# A helical minibinder against a YCII-related domain

The target was a YCII-related domain-containing protein from Pseudomonadota, possibly a single domain of it: MFIVLLKFSDNKAKAGQFMDGHKAWLKRGFDDGIFLMSGSLKPQLGGGIMAHNTSREALEARVNDDPFVTHGIVVPEIIEIEPSQRQPQLEGLFG

The starting binder had 78 residues: SSEEKKQRRLQQLRNLQSDTQDDFQWFKAAYAAKIQQAEEEGEEEAAEEAKETKEAVTDMFQEFMKQLQERIQKLEAQ

Predicted starting complex, target first:
Amino acid sequence: MFIVLLKFSDNKAKAGQFMDGHKAWLKRGFDDGIFLMSGSLKPQLGGGIMAHNTSREALEARVNDDPFVTHGIVVPEIIEIEPSQRQPQLEGLFG
Amino acid sequence: SSEEKKQRRLQQLRNLQSDTQDDFQWFKAAYAAKIQQAEEEGEEEAAEEAKETKEAVTDMFQEFMKQLQERIQKLEAQ
Repeated sequence: MFIVLLKFSDNKAKAGQFMDGHKAWLKRGFDDGIFLMSGSLKPQLGGGIMAHNTSREALEARVNDDPFVTHGIVVPEIIEIEPSQRQPQLEGLFG
Repeated sequence: SSEEKKQRRLQQLRNLQSDTQDDFQWFKAAYAAKIQQAEEEGEEEAAEEAKETKEAVTDMFQEFMKQLQERIQKLEAQ
């Protein structure tokens, strides 16, 4: 399992221009079965995502497609959680 | 049968609940060590940032566990 932190940079004011693209990116992650949950971190920190069913390399590529990342609105950090390596496929559980 | 599908879904949700709890315990231990290392190295800003991150991610795990339990209870009641 992975935790993705999307921490706001000093460019937070530009978030409105790219919000629709960011939301579409989030939706694709859920539709693909990669994202389990997303939410706001504490005020001023940014957003957080719980992800699974992916390699670290694939998740890095996915995160780098976020318009908030490509436009410098957030700085991403990926935390890898190792003890549950081969979680069962969870098709339809949250669908 | 529909009862067999229900029991299979319940088992998948319970497995996810258990795995998420294990991942959360690992995360807490890993971040406690990260904070301690930053404090020992005199990196006070890094230590404070790691404490804030640990708290925020703890809140995310708690909310996810709550939503997961609610889904299990709803499915059990069918």

## The binding site

Two binder helices lay across the target's β-strands and neighbouring loops. Helix 1 touched target Met1, Ile81 and Pro83, helix 2 covered a nonpolar surface including target Ile3, Leu36, Met37, Leu41 and Met50, and both reached the target's C-terminal segment. All structures and binding outcomes described here were computed, and none was measured. Each step was made on the best design so far, called the current lead, and compared with it.

## The margins of the interface

Step 1 made Glu63Asp, shortening an acidic helix 2 residue that rested against target Met37. The variant did essentially nothing to predicted binding and was set aside. Asp63 only grazed Met37, suggesting that this contact contributed little.

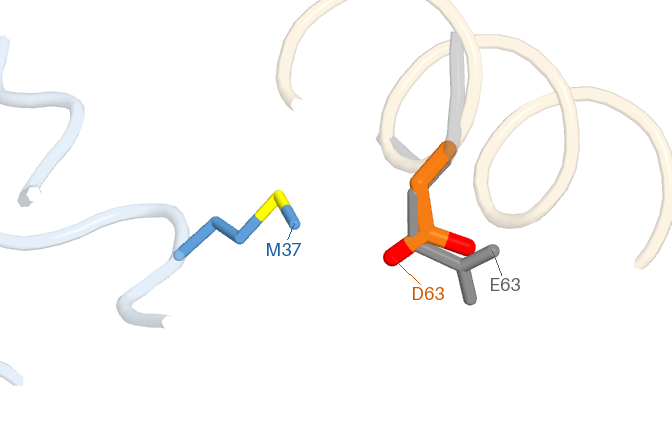
Glu63Asp beside target Met37, with the old binder laid onto the new pose, the old side chain gray, the new one orange and the target blue. Dashes in these pictures mark polar contacts in a single prediction; a bond that most other predictions lack is treated as absent in the text.

Step 2 made Glu55Ala at a helix 2 position with no lasting target contact. After the mutation, predicted affinity was higher, and the variant became the current lead. Ala55 also stayed clear of the target, so contacts did not explain the gain. Alanine's preference for helices, or the removal of a charge, may have helped.

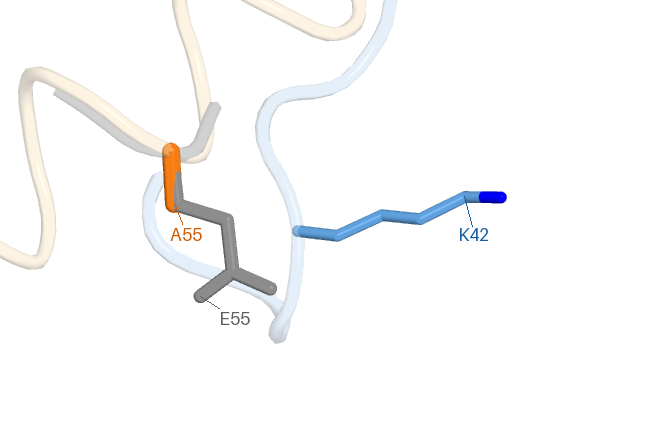
Glu55Ala, shown with target Lys42.

Step 3 changed helix 1 by Ala30Met, where the alanine had no regular partner on the target. The computed outcome was about the same binding, and alanine stayed. The longer methionine brushed target Ile79, apparently too lightly to matter.

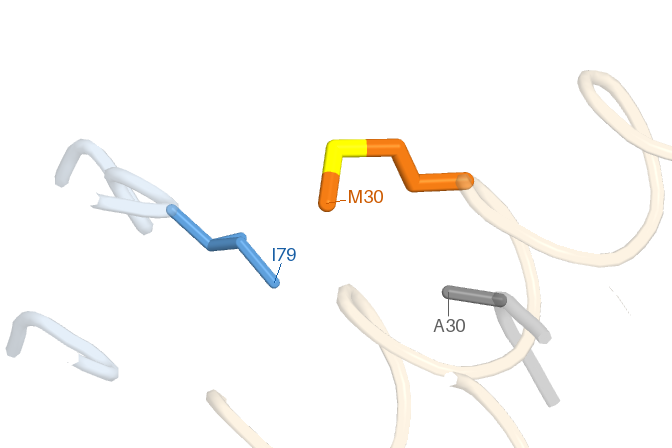
Ala30Met, shown with target Ile79.

## Helix 2 over the strands

Step 4, Met60Gln, replaced a side chain nestled among target Ile3, Met37, Leu41, Gly48 and Ile49. In the prediction, the mutant looked like a large setback, and it could not be placed reliably on the target. Glutamine is nearly as long as methionine, but its amide would probably have to shed water here without finding adequate hydrogen-bond partners.

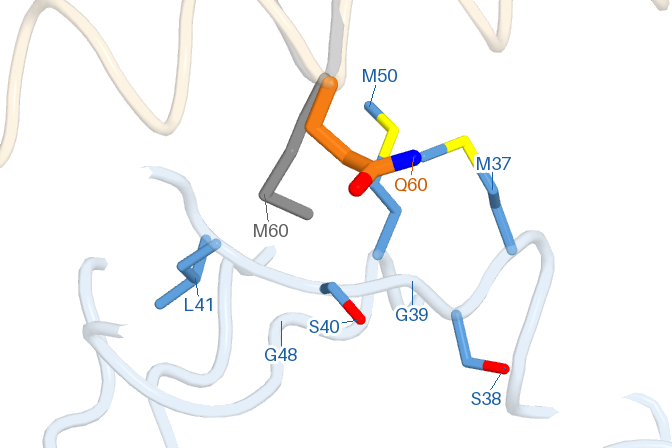
Met60Gln laid onto the earlier design's pose, with target Met37, Leu41, Gly48 and Met50.

Step 5, Phe61Tyr, added a hydroxyl to a ring that lay against target Ile3, Met50 and Ile81. The mutation appeared detrimental to predicted binding. Tyr61 held no persistent contact, suggesting that this nonpolar patch offered the hydroxyl neither room nor a partner.

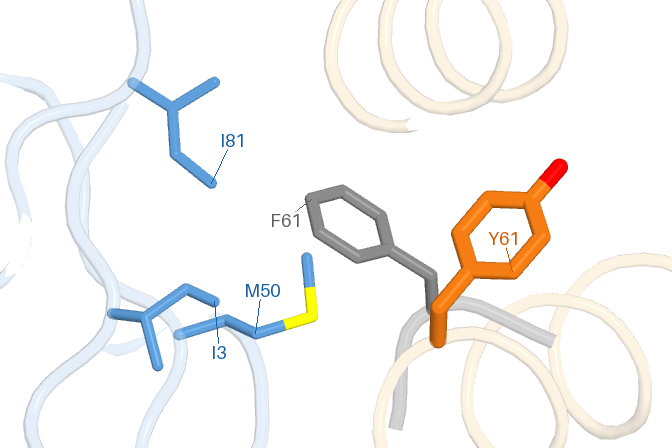
Phe61Tyr, shown with target Ile3, Met50 and Ile81.

## The flanks of the nonpolar surface

Step 6 combined Trp26Val and Met65Leu. The tryptophan, on helix 1, had covered target Ile81 and Pro83, while the methionine, on helix 2, had no consistent contact. The result was a better predicted binder, and both mutations entered the current lead. Val26 kept only the Ile81 contact, Leu65 remained off the target, and binder Glu52 now met target Leu45. A smaller residue may have seated helix 1 more comfortably, but neither mutation was tested alone.

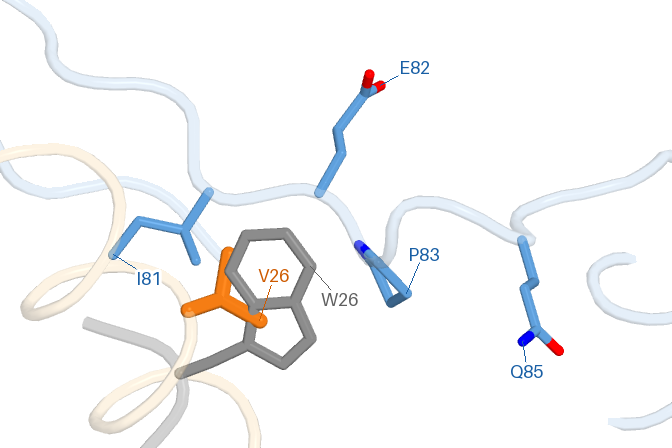
Trp26Val, shown with target Ile81, Glu82, Pro83 and Gln85.

Step 7 paired Glu52Gln with Phe64Leu on helix 2. The glutamate had touched target Leu45, and the ring had spanned target Leu36, Met37 and Met50. Relative to the current lead, the pair reduced predicted binding. Gln52 let go of Leu45, and Leu64 lost Met37 while keeping its other partners. Either loss could have been responsible.

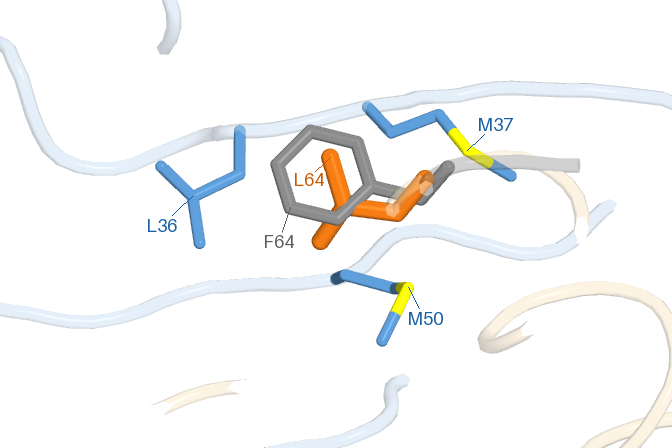
Phe64Leu, shown with target Leu36, Met37 and Met50.

Step 8, Thr53Gln, lengthened a helix 2 residue that skimmed target Leu5, Lys7 and Ile79. Afterwards, the modelled affinity was lower. Gln53 leaned on target Leu5 and hydrogen-bonded to target Glu77, but binder Glu52 parted from target Leu45. A hydrogen bond that competes with water often yields little, and this one may not have repaid the rearrangement.

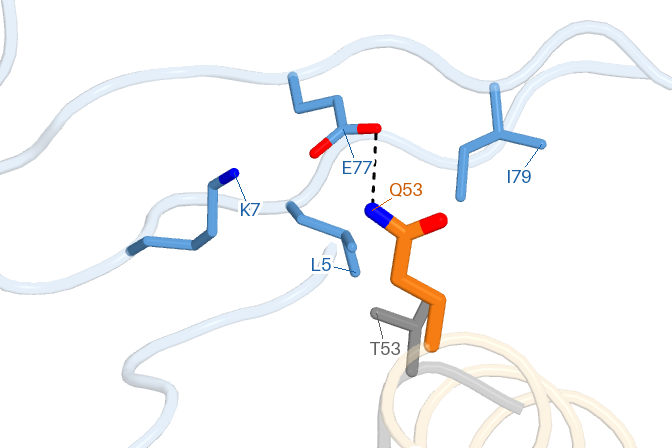
Thr53Gln, shown with target Leu5, Lys7, Glu77 and Ile79.

Step 9 repeated Ala30Met, now in a binder carrying Val26 and Leu65, where the alanine still made no regular contact. The outcome for predicted binding was an improvement, and Met30 joined the current lead. It lightly touched target Ile79 and Glu80, contacts too faint to explain the gain convincingly. Binder positions 26 and 30 are about a helical turn apart, so removing the tryptophan may have given methionine room that it lacked in step 3.

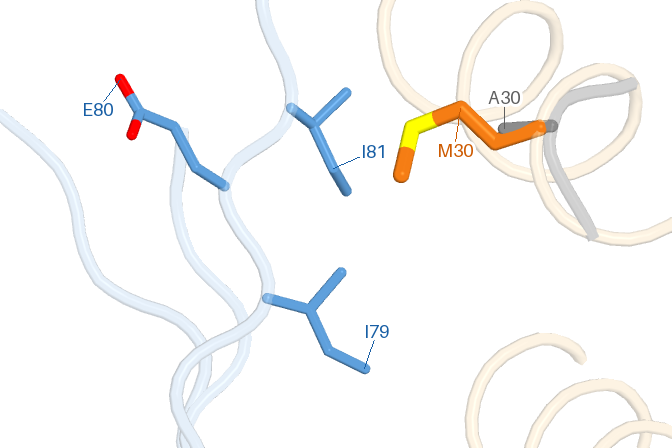
Ala30Met, shown with target Ile79, Glu80 and Ile81.

## The contact face of both helices

Step 10 combined Leu16Phe on helix 1 with Phe61Val on helix 2. The leucine had rested on target Leu36, and the phenylalanine on target Met1, Ile3, Met50 and Ile81. In the model, the double mutant looked like a long step backward. Phe16 kept Leu36 and added target His52, and binder Ala56 reached target Leu41, but Val61 retained only Met50. A cavity left by the missing ring was a plausible cause, although added bulk at binder position 16 could also have contributed.

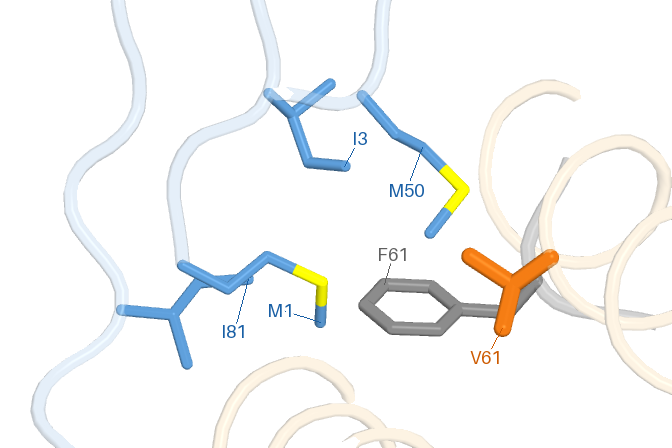
Phe61Val, shown with target Met1, Ile3, Met50 and Ile81.

Step 11, Thr20Trp, enlarged a small helix 1 residue that sat against target Met1. It appeared harmful to predicted binding. Trp20 reached target Leu36, Met37 and Met50, and the binder shifted. Its Phe27 and Ala56 gained target Ile3 and Leu41, respectively, and its Thr53 hydrogen-bonded to target Lys7. In exchange, its Leu16 and Val57 left target Leu36 and Ile3, and its Glu49 lost a salt bridge to Lys7. The indole probably acted as a wedge on a patch already served by binder Phe64.

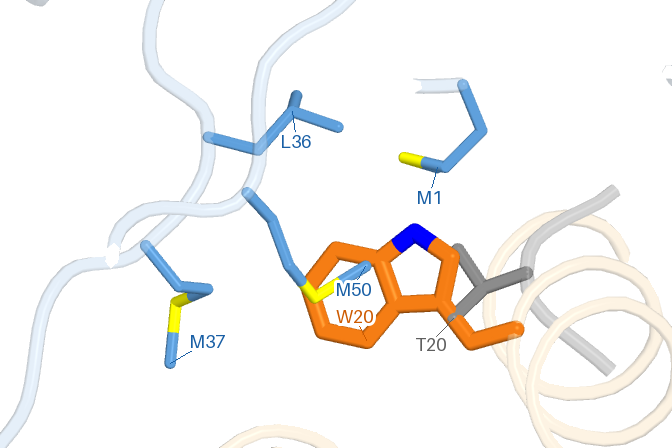
Thr20Trp, shown with target Met1, Leu36, Met37 and Met50.

Step 12, Phe27Gln, put an amide in place of the helix 1 ring that lay on target Ile81. The prediction: a far worse binder. No dependable bound arrangement emerged, consistent with the isoleucine needing a nonpolar partner at this position.

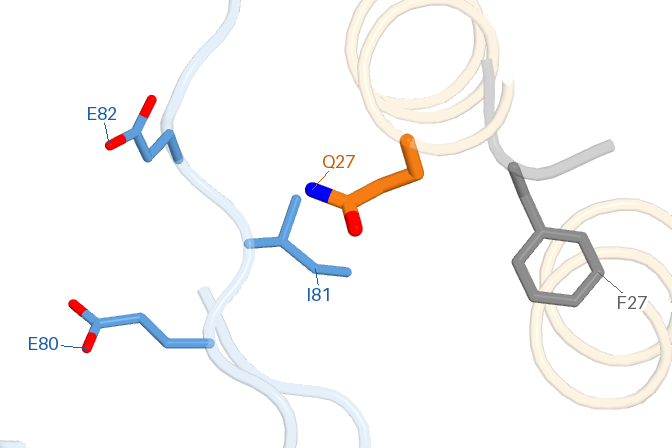
Phe27Gln, shown with target Glu80, Ile81 and Glu82.

Step 13, Val57Leu, added one carbon to a helix 2 residue seated on target Ile3. The variant sharply reduced computed binding. Leu57 touched target Ile3, Leu5 and Leu41, and binder Thr53, Ala56 and Met60 gained contacts nearby. However, binder Leu16, Met60 and Phe61 lost target Leu36, Ile3 and Ile81, respectively. The longer side chain seemed to win local packing at the expense of the wider fit.

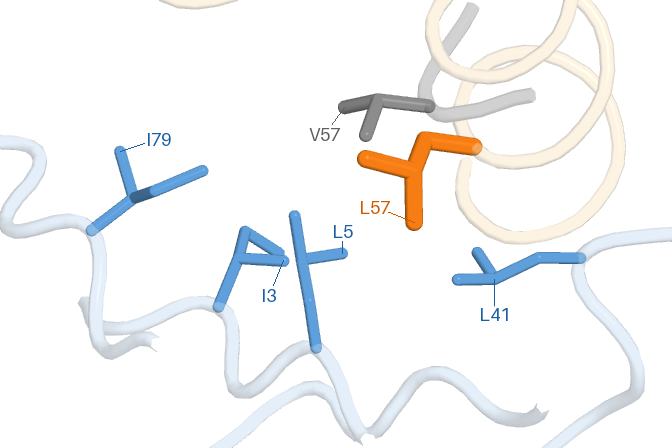
Val57Leu, shown with target Ile3, Leu5, Leu41 and Ile79.

## The binder's aromatic contacts

Step 14, Phe64Gly, removed the side chain that spanned target Leu36, Met37 and Met50. After this mutation, the expected affinity was much lower. Gly64 scarcely reached Met37, binder Glu63 lost that same partner, and binder Thr20 left target Met1. The patch was probably left uncovered, and glycine may also have loosened the helix.

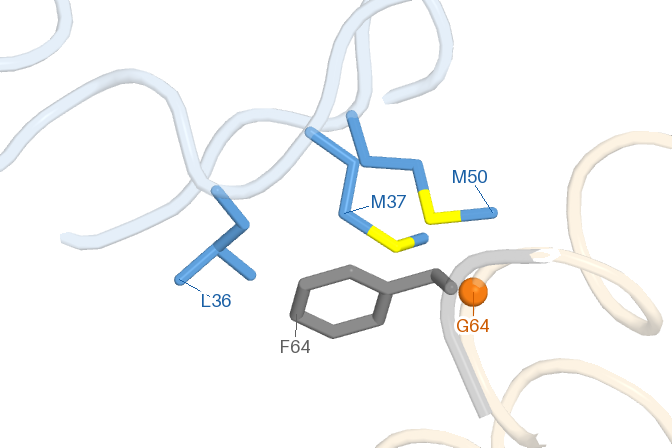
Phe64Gly, shown with target Leu36, Met37 and Met50.

Step 15 made Phe64Leu alone, replacing the same ring over the same patch. The predicted outcome was a decline in binding, milder than with glycine. Leu64 held target Leu36 and Met50 but missed Met37, and binder Met60 lost target Ile3. This mutation could therefore have sufficed for the decline in step 7. The order of phenylalanine, leucine and glycine suggested that the patch rewarded broad nonpolar coverage.

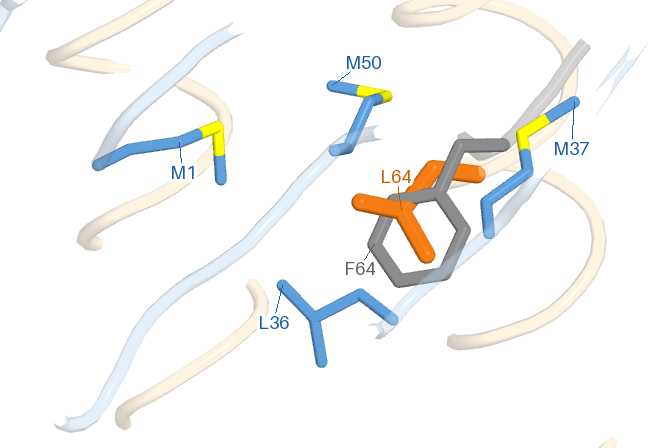
Phe64Leu, shown with target Met1, Leu36, Met37 and Met50.

Step 16, Phe27Tyr, gave a hydroxyl to the ring facing target Ile81. Computationally, the mutant looked like a severe setback. Tyr27 still touched Ile81, while binder Ala56 gained target Leu41 and binder Met60 lost target Ile3. These modest changes did not explain so large a decline. Together with the glutamine result, it suggested that the position tolerated polar groups poorly.

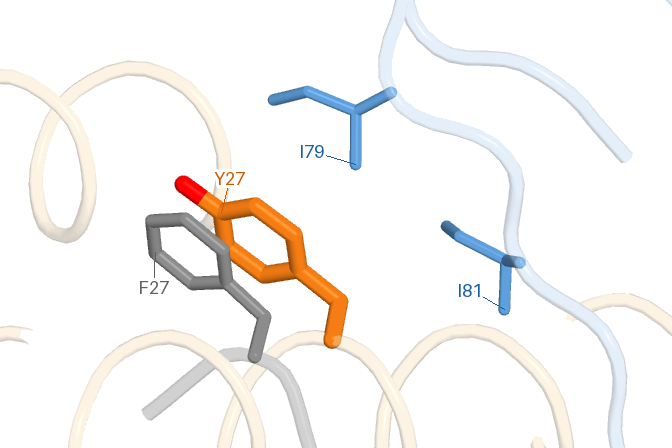
Phe27Tyr, shown with target Ile79 and Ile81.

## Helix 1 near target Met1 and Leu36

Step 17, Asp23Leu, exchanged a charged residue lying against target Met1 and Ile81 for a nonpolar one. It appeared strongly detrimental to modelled binding. Leu23 kept those partners and added target Met50, but the binder moved. Its Phe27, Thr53 and Ala56 gained the same contacts as in step 11, while its Thr20 left target Met1 and its Val57 and Met60 left target Ile3. Leucine may have drawn helix 1 toward the nonpolar centre and so displaced helix 2.

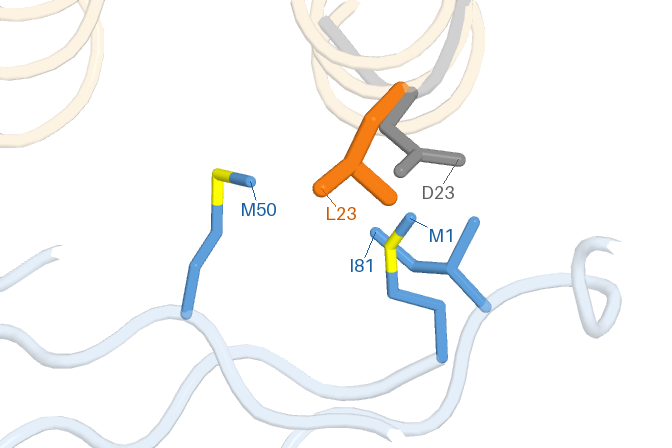
Asp23Leu with target Met1, Met50 and Ile81, the old binder laid onto the new pose.

Step 18, Asp23Lys, reversed the charge of that same residue beside target Met1 and Ile81. The prediction: no appreciable change in binding, so aspartate stayed. Lys23 preserved those contacts and reached target Glu82, while binder Thr20 lost Met1. Since either charge served and leucine did not, the position seemed to favor a side chain comfortable in water, whatever its sign.

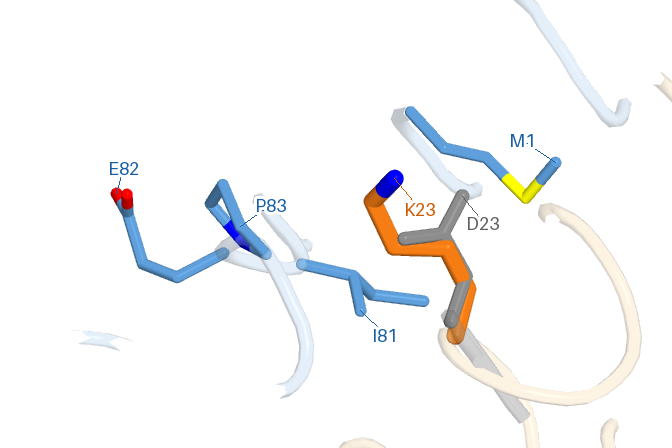
Asp23Lys, shown with target Met1, Ile81, Glu82 and Pro83.

Step 19, Leu16Tyr, placed an aromatic ring where leucine had met target Leu36. The variant greatly reduced predicted binding. Tyr16 left Leu36 and only grazed target His52, the binder repositioned, and its Thr20 and Phe61 both lost target Met1. The ring was probably too bulky, a reading compatible with step 10, although phenylalanine was never tested here alone.

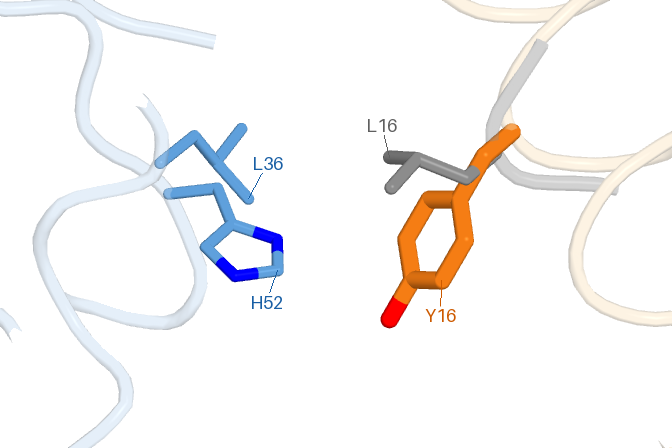
Leu16Tyr, shown with target Leu36 and His52.

## The assembled interface

The best design was the lead from step 9, which carried Trp26Val, Ala30Met, Glu55Ala and Met65Leu. It was predicted to bind far better than the starting binder, through a confidently modelled interface.

Its sequence was: SSEEKKQRRLQQLRNLQSDTQDDFQVFKAMYAAKIQQAEEEGEEEAAEEAKETKAAVTDMFQEFLKQLQERIQKLEAQ

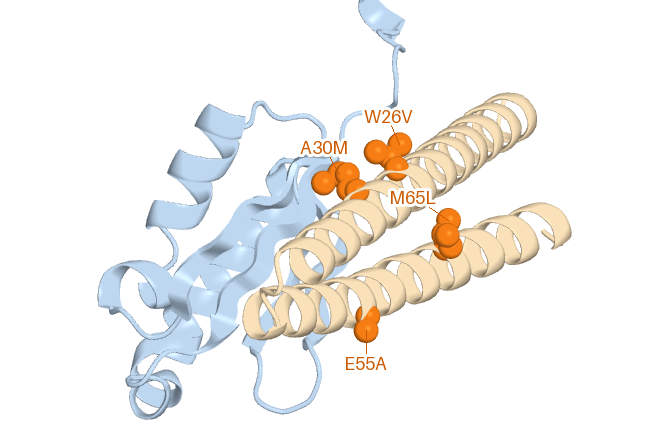
The final complex, with the target pale blue, the binder pale orange and the side chains that differ from the start as orange spheres.

The predictions favored a closely fitted nonpolar face over the target's strands. On binder helix 2, that meant compact Val57 on target Ile3; flexible Met60 among target Ile3, Leu41, Gly48 and Ile49; Phe61 across target Met1, Ile3, Met50 and Ile81; and the broad ring of Phe64 over target Leu36, Met37 and Met50. On binder helix 1, it meant aliphatic Leu16 on target Leu36, small Thr20 beside target Met1, and Phe27 on target Ile81.

Around this core, the predictions favored a charged residue at binder position 23, alanine at 55, valine at 26 together with leucine at 65, and, in that background, methionine at 30. Binder Glu49 formed a salt bridge with target Lys7, though its value was not tested directly. The predictions disfavored polar groups at binder positions 27, 60 and 61, smaller residues at 64, leucine at 23, and added bulk at 16, 20, 53 and 57, where new contacts repeatedly came at the cost of established ones.